# Substitutions in a minibinder against a Pedobacter response regulator

The target is a response regulator from Pedobacter.

Target sequence: MFFYVNNHPKKLNEEHIKILIADDTELMRLVMRSFFKKLLLNPQISETENLNDTHQKLSEEKFDLLLLDINMPNGDSNPNTVIEIKKKYPELQIVMFTGNDKSTLEAEYAAAGAVGFIQKDENMNVYAKEIVAKLFG

Starting binder: HQTLAELLLDAIDLFERNHGHKLSDRTKRALATIQEFARKHRKDESLLINQFAYTIIYRHDLFIKGKITDAQLAAQIEQVVADFRAN

Backbone model:
């Protein structure tokens, strides 16, 4: 018998988990919207296509999860991007969403405050399911 | 809930709207084959259908990101179809 860890969000069975998807590829946003809608109860999903719009959206609404692409037009995300967002929004959970090999980047972004990685490959659905279970399960 | 075959149909429609002017006839024929397949299996939630749908979506992203050419996209889609038909 072990006592629960009380820092785990109890939102998997709640409606309206608020997600921001920051990615410049409309196809990838379509796919991830579908995954979140299958895995969560009626999530509220917003989308941005660049970092400037991402910062603006975060200032306008409170989100539970930011899914953040690294490679975007007019400015890539980097570990300092994650540090700055976590400083402003300490309760926001940030998951990186990348076409790059996560094995070379994961430690750097984790140290910056990212709580997970979803690599854009043929196993994306498995990664998304694992992350949702970790964060909201 | 949307099935992965239904998601694949939406993804191909979106891809053709955004990139169709760049595609060879070979790639368009390969996409048409995948669309026909997905429509036949629209309500199918089997692991095999989900895996093929997902592999196709990933190959489209590689093309959008410039990691593969139109010819490579066509060949990879054709291979996915061939692999499915063999199983």
């Amino acid at each position: 018998m072990f006592f629960y860890v009380n820092n785990h969000p109890k939102k998997l069975n709640e409606e309206h988990i608020k997600i921001l998807i920051a990615d410049d590829t409309e196809l990838m946003r379509l796919v991830m919207r579908s995954f979140f809608k299958k895995l969560l109860l009626n999530p509220q999903i917003s989308e941005t296509e660049n970092l400037n719009d991402t910062h603006q959206k975060l200032s306008e609404e409170k989100f539970d999860l930011l899914l953040l692409d690294i490679n975007m037009p007019n400015g890539d995300s980097n570990p300092n991007t994650v540090i700055e967002i976590k400083k402003k929004y300490p309760e926001l959970q940030i998951v990186m969403f990348t076409g790059n090999d996560k094995s070379t980047l994961e430690a750097e972004y984790a140290a910056a405050g990212a709580v997970g990685f979803i690599q854009k490959d043929e196993n994306m659905n498995v990664y998304a399911k694992e992350i949702v279970a970790k964060l909201f399960g | 809930h949307q099935t992965l075959a239904e998601l694949l149909l939406d993804a191909i429609d979106l891809f053709e709207r955004n990139h169709g002017h760049k595609l060879s006839d070979r790639t368009k024929r390969a996409l048409a084959t995948i669309q026909e397949f997905a429509r036949k299996h629209r309500k199918d939630e089997s692991l095999l259908i989900n895996q093929f749908a997902y592999t196709i979506i990933y190959r489209h992203d590689l093309f959008i990101k410039g990691k593969i050419t139109d010819a490579q996209l066509a060949a990879q889609i054709e291979q996915v179809v061939a692999d499915f038909r063999a199983n």

All structures and outcomes here are computed predictions, and none has been checked by experiment.

## Lysine in place of Thr55

In the starting binder, our first baseline, Thr55 on helix 3 grazes target Glu122. Does predicted binding get worse or better with lysine here?

Result: Far worse, most likely. The mutant has no reliable pose, so contacts cannot explain the loss.

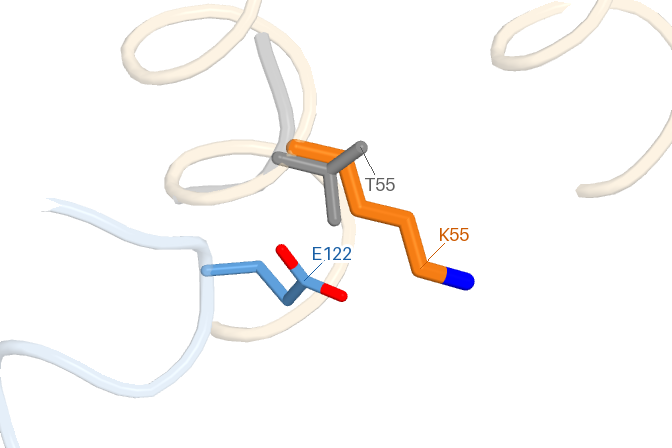
Lysine (orange) in place of Thr55 (gray), overlaid on the baseline pose beside target Glu122 (blue). The close-ups each come from a single predicted structure, whose polar contacts are dashed; the description keeps to bonds found in a majority of the models.

## Isoleucine in place of Phe37

Binder Phe37, on helix 2, has no lasting target contact. True or false: isoleucine here strengthens predicted binding.

Result: False; modelled binding weakens. Ile37 also stays clear of the target, while contacts shift elsewhere, including binder Tyr58 losing target Glu122. The phenyl ring may support the binder's own fold.

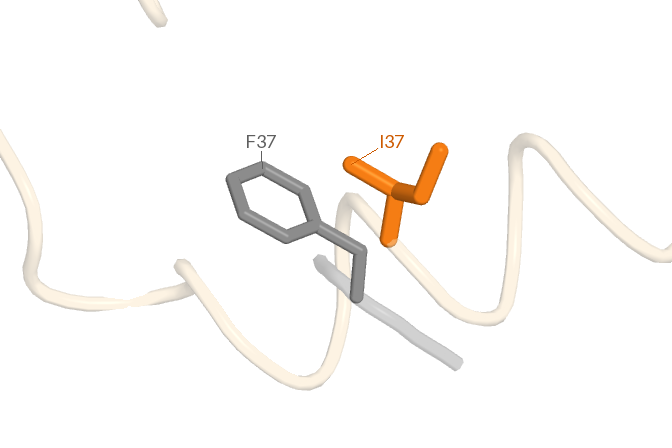
Isoleucine in place of Phe37, with no target residue near enough to show.

## Phenylalanine in place of Tyr58

Binder Tyr58, on helix 3, rests against target loop residues Lys120, Asp121 and Glu122. Is phenylalanine predicted to be a gain-of-affinity substitution?

Result: No, computed affinity drops sharply. Phe58 keeps only target Lys120, suggesting that the tyrosine hydroxyl helps seat the ring along this charged loop.

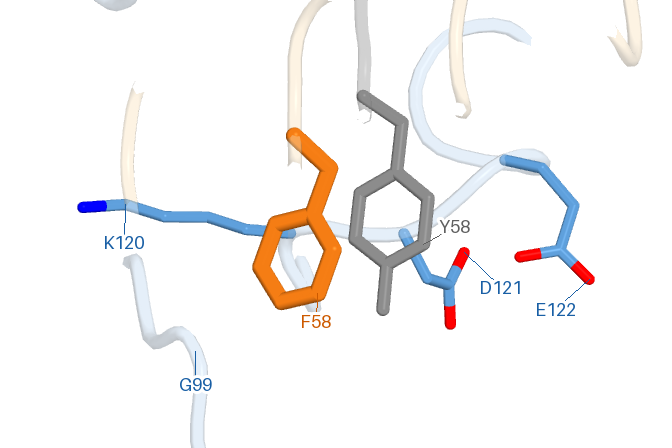
Phenylalanine in place of Tyr58, with target Lys120, Asp121 and Glu122.

## Methionine in place of Tyr54

Binder Tyr54, on helix 3, lies against target Phe35, Glu122, Asn123, Met124 and Asn125. Does methionine weaken or strengthen predicted binding?

Result: It greatly strengthens predicted binding, and this mutant becomes the baseline. Met54 keeps all those neighbours except Asn123. Binder Leu4, Leu7 and Gln51 gain contact with target Asn125, Phe35 and Glu122, respectively. A slimmer, flexible side chain probably fits better beside nonpolar Phe35 and Met124.

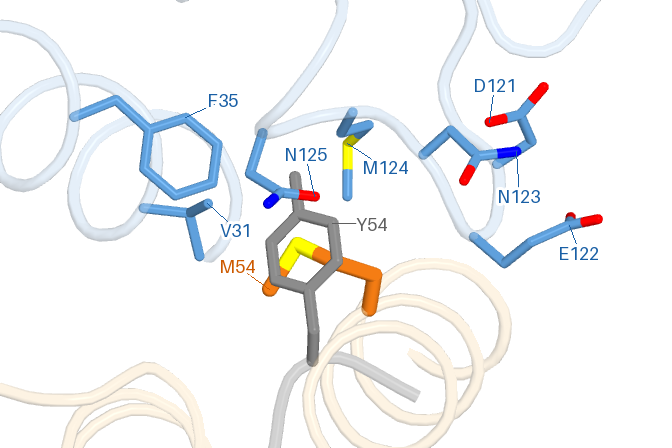
Methionine in place of Tyr54, with target Phe35 and Asp121 through Asn125.

## Histidine in place of Gln51

Binder Gln51, on helix 3, touches target Glu122 and hydrogen-bonds to Asn123. Is binding expected to get worse or better with histidine?

Result: Most likely neither, so Gln51 stays. His51 only brushes Glu122, but contacts gained elsewhere, including a salt bridge from binder Glu45 to target Lys38, may compensate.

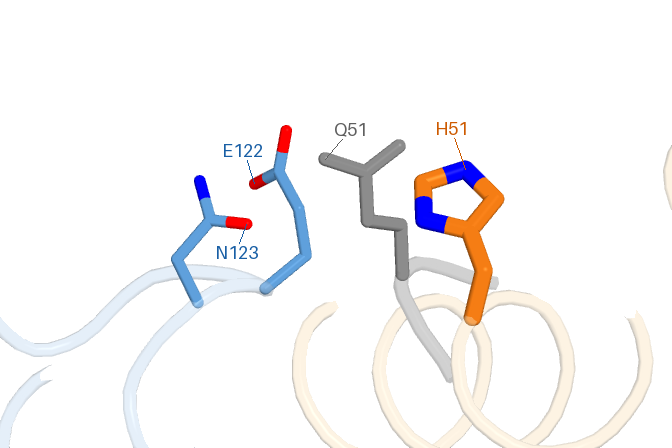
Histidine in place of Gln51, with target Glu122 and Asn123.

## Tyrosine in place of Asn18

Binder Asn18, on helix 1, hydrogen-bonds to target Glu26. True or false: tyrosine here strengthens modelled binding.

Result: False; the prediction is essentially unchanged, and Asn18 stays. Tyr18 leans against Glu26 instead, which suggests the hydrogen bond is replaceable.

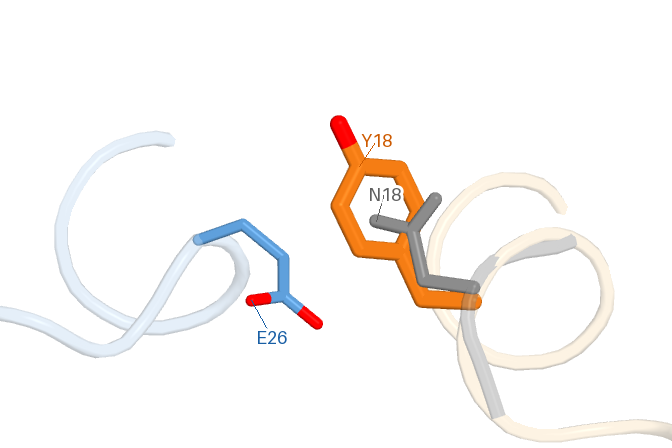
Tyrosine in place of Asn18, with target Glu26.

## Lysine in place of Gln51

Return to binder Gln51, which meets target Glu122 and Asn123. Does lysine bring a predicted gain in affinity?

Result: No, computed affinity is about the same, and the baseline stands. Lys51 still touches Glu122 but loses the hydrogen bond to Asn123. Despite the opposite charges, no salt bridge appears.

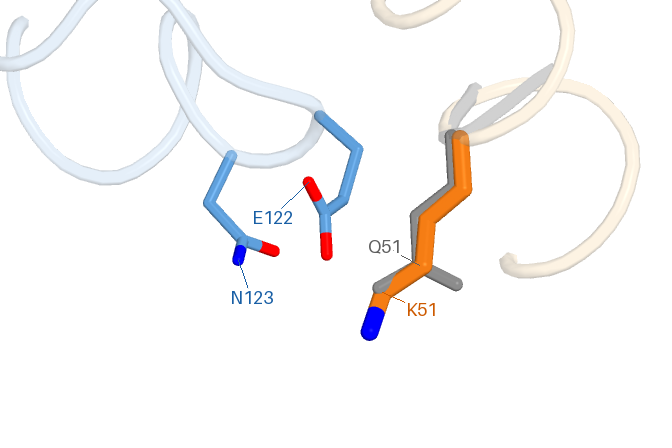
Lysine in place of Gln51, with target Glu122 and Asn123.

## Lysine in place of Leu7

Binder Leu7, on helix 1, nestles against target Val31, Ser34 and Phe35. Does lysine weaken or strengthen predicted binding?

Result: It severely weakens predicted binding, leaving no dependable pose. Burying a charge against this largely nonpolar helical surface is probably costly.

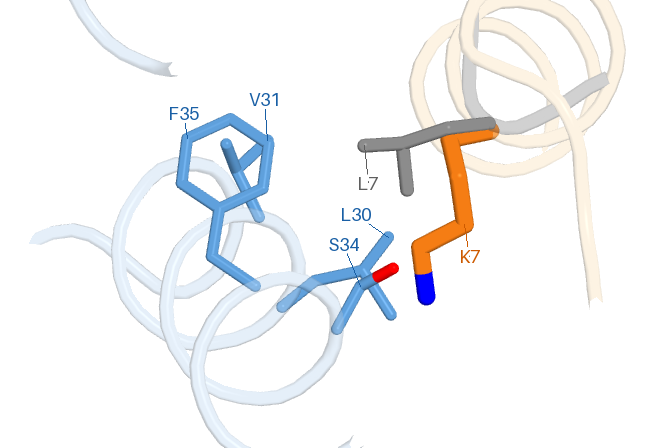
Lysine in place of Leu7, overlaid on the baseline pose with target Leu30, Val31, Ser34 and Phe35.

## Glycine in place of Leu14

Binder Leu14, on helix 1, contacts target Glu26 and Leu30. Can you tell whether modelled binding gets worse or better with glycine?

Result: Most likely neither, and Leu14 is retained. Gly14 has no lasting target contact. However, binder Leu7 picks up target Leu30, and binder Arg17 forms a salt bridge with target Glu26, perhaps offsetting the loss.

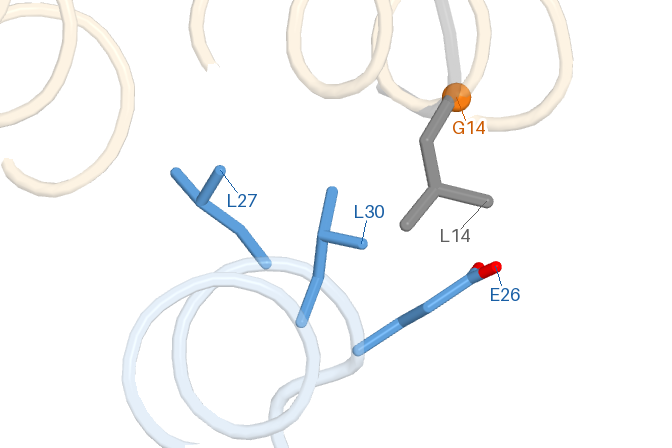
Glycine in place of Leu14, with target Glu26, Leu27 and Leu30.

## Histidine in place of Asn18

Consider again binder Asn18 and its hydrogen bond to target Glu26. True or false: histidine improves predicted binding.

Result: False; modelled binding holds level, and Asn18 remains. His18 also hydrogen-bonds to Glu26, apparently filling the same polar role.

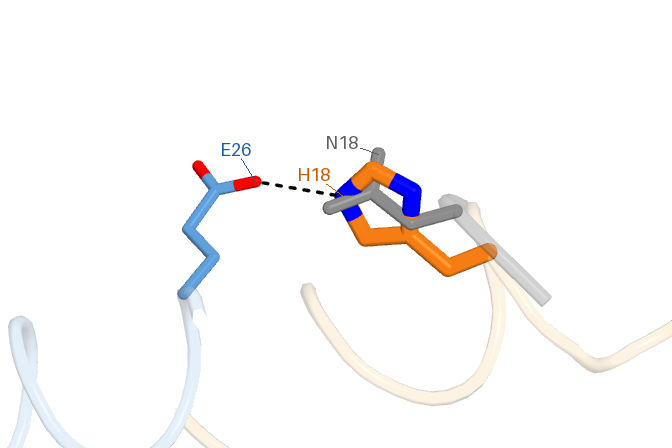
Histidine in place of Asn18, with target Glu26.

## Arginine in place of Ala11

Binder Ala11, on helix 1, lightly touches target Leu27 and Leu30. Is arginine expected to raise affinity?

Result: No, predicted affinity falls steeply, and no convincing pose emerges. A long, charged side chain probably cannot settle among these target leucines.

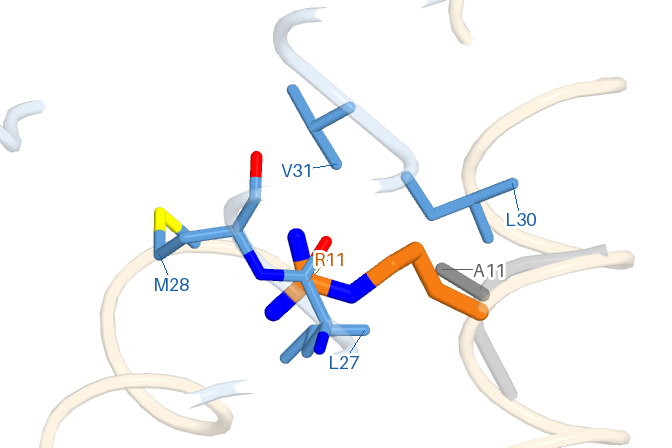
Arginine in place of Ala11, overlaid on the baseline pose with target Leu27, Met28, Leu30 and Val31.

## Leucine in place of Ala11

Binder Ala11 only just reaches target Leu27 and Leu30. Does leucine weaken or strengthen modelled binding?

Result: Neither; the prediction is steady, so Ala11 stays. Leu11 sits against target Leu27, while binder Leu4 and Gln51 lose contacts. Moderate nonpolar bulk seems acceptable, pointing to charge or length as arginine's problem.

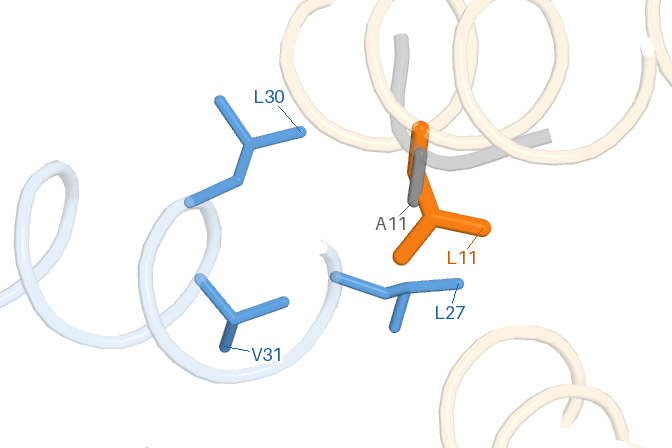
Leucine in place of Ala11, with target Leu27, Leu30 and Val31.

## Lysine in place of Thr55, alongside Met54

Binder Thr55 still grazes target Glu122. Does predicted binding get worse or better with lysine on the present baseline?

Result: Better, most likely, and this mutant becomes the baseline. Lys55 presses against Glu122, and binder Arg59 and Glu45 form salt bridges with target Glu122 and Lys38, respectively, although binder Gln51 loses its contacts.

The same substitution fares far worse beside binder Tyr54, so its effect depends on its neighbour. Met54 may position helix 3 so that the added positive charge can complement the acidic target loop.

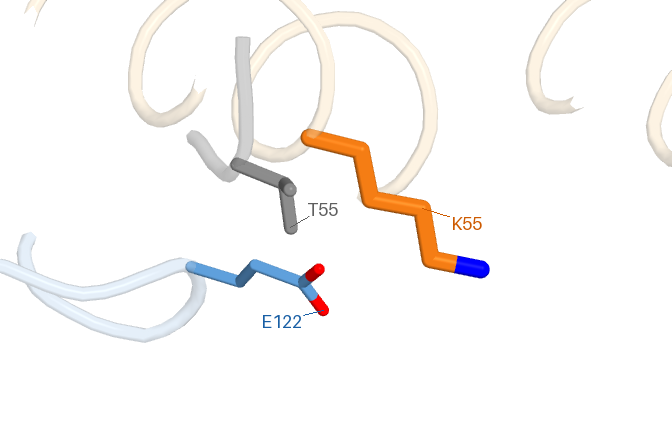
Lysine in place of Thr55, with target Glu122.

## Lysine in place of Tyr58

Binder Tyr58 still lies along target Lys120, Asp121 and Glu122. True or false: lysine here strengthens computed binding.

Result: False; predicted binding becomes much weaker. Lys58 makes no lasting contact and the pose shifts, bringing binder Phe15 and His19 onto target Glu26. Given the phenylalanine mutant, both ring and hydroxyl appear to matter.

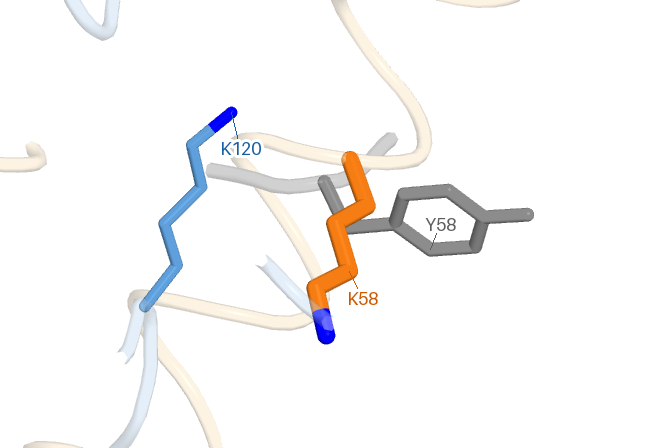
Lysine in place of Tyr58, with the baseline binder overlaid on the new pose near target Lys120.

## Threonine in place of Arg59

Binder Arg59, on helix 3, forms a salt bridge with target Glu122. Is threonine a predicted gain-of-affinity substitution?

Result: No, it reduces modelled affinity. Thr59 loses touch with the target, and binder Leu4, Lys55 and Ile57 also lose contacts. Arginine's reach and charge probably help steady the surrounding interface.

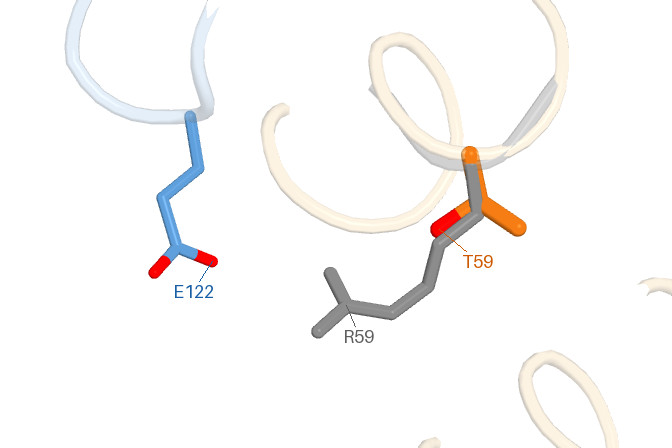
Threonine in place of Arg59, with target Glu122.

## Aspartate in place of His21

Binder His21, on helix 1, has no consistent target partner. Does aspartate weaken or strengthen predicted binding?

Result: Neither; the prediction holds steady, as does the baseline. Asp21 also has no partner, so its charge probably lies too far away to matter.

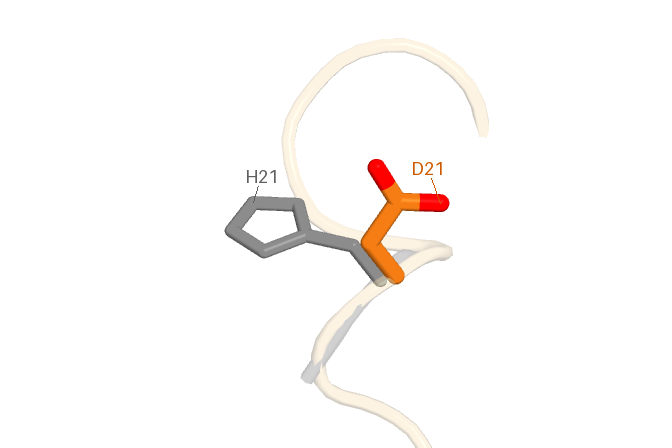
Aspartate in place of His21, with no target residue near enough to show.

## Tyrosine in place of Leu7

Binder Leu7 now contacts target Leu30, Val31, Ser34 and Phe35. Would you expect binding to get worse or better with tyrosine?

Result: Far worse, by prediction, with no trustworthy pose. Like lysine, tyrosine is longer than leucine and has a polar tip, suggesting that this site needs a compact hydrophobic residue.

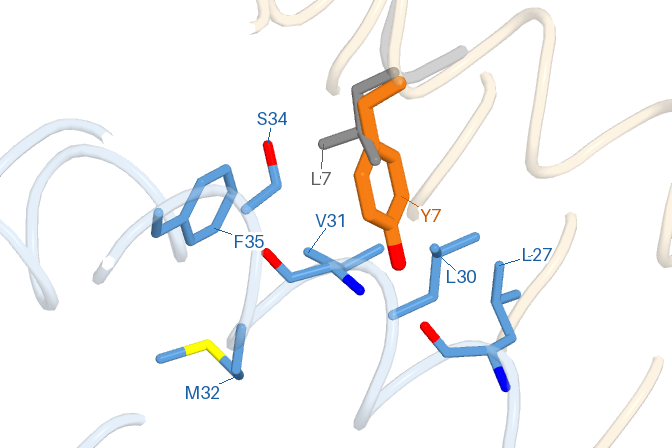
Tyrosine in place of Leu7, overlaid on the baseline pose with target Leu30, Val31, Ser34 and Phe35.

## Glutamine in place of Glu45

Glu45, in a binder loop, forms a salt bridge with target Lys38. True or false: glutamine strengthens modelled binding.

Result: False; predicted binding is essentially unchanged, and Glu45 stays. Gln45 merely brushes Lys38. The lost salt bridge seems to contribute little, perhaps because water competes for both charges.

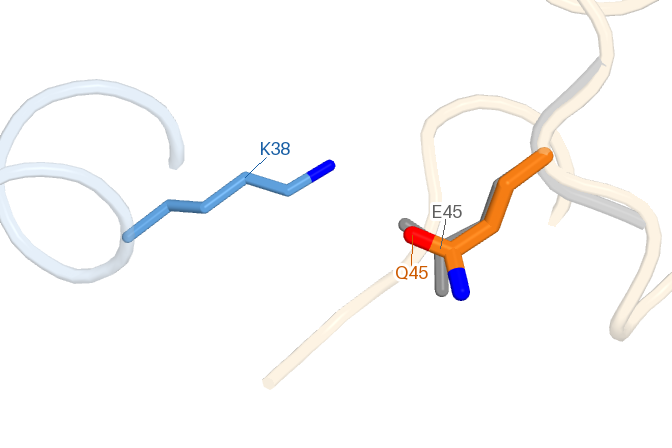
Glutamine in place of Glu45, with target Lys38.

## What the predictions favor

The best design carries methionine in place of Tyr54 and lysine in place of Thr55. It is predicted to bind far better than the starting binder, with a confidently modelled interface.

Final binder: HQTLAELLLDAIDLFERNHGHKLSDRTKRALATIQEFARKHRKDESLLINQFAMKIIYRHDLFIKGKITDAQLAAQIEQVVADFRAN

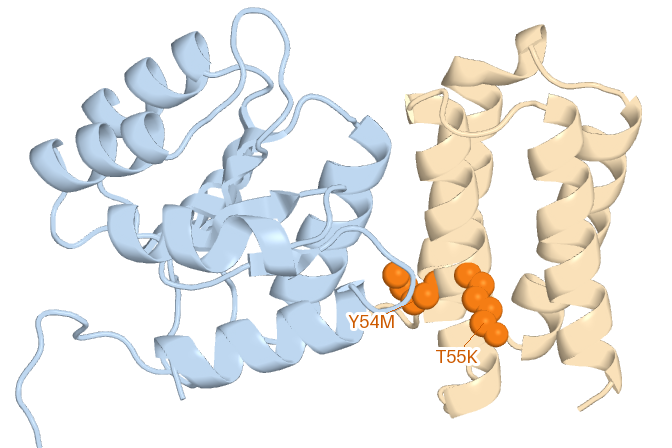
The final complex, with the target pale blue, the binder pale orange and the substituted side chains as orange spheres.

On binder helix 3, the predictions favor flexible, nonpolar Met54 against target Phe35 and Met124, and Tyr58, with both ring and hydroxyl, along the target loop from Lys120 to Glu122. They also favor positive side chains around target Glu122: binder Arg59 for its salt bridge, and Lys55 provided Met54 is present.

On binder helix 1, they favor compact, hydrophobic Leu7 against the target helix and a nonpolar residue at position 11. Binder positions 14, 18, 21, 45 and 51 tolerate the substitutions tried, without clear benefit. In the binder, the predictions argue against positive charge at position 7 or 11, a bulky polar ring at position 7, and trading Phe37 for isoleucine, even though that residue has no lasting contact with the target.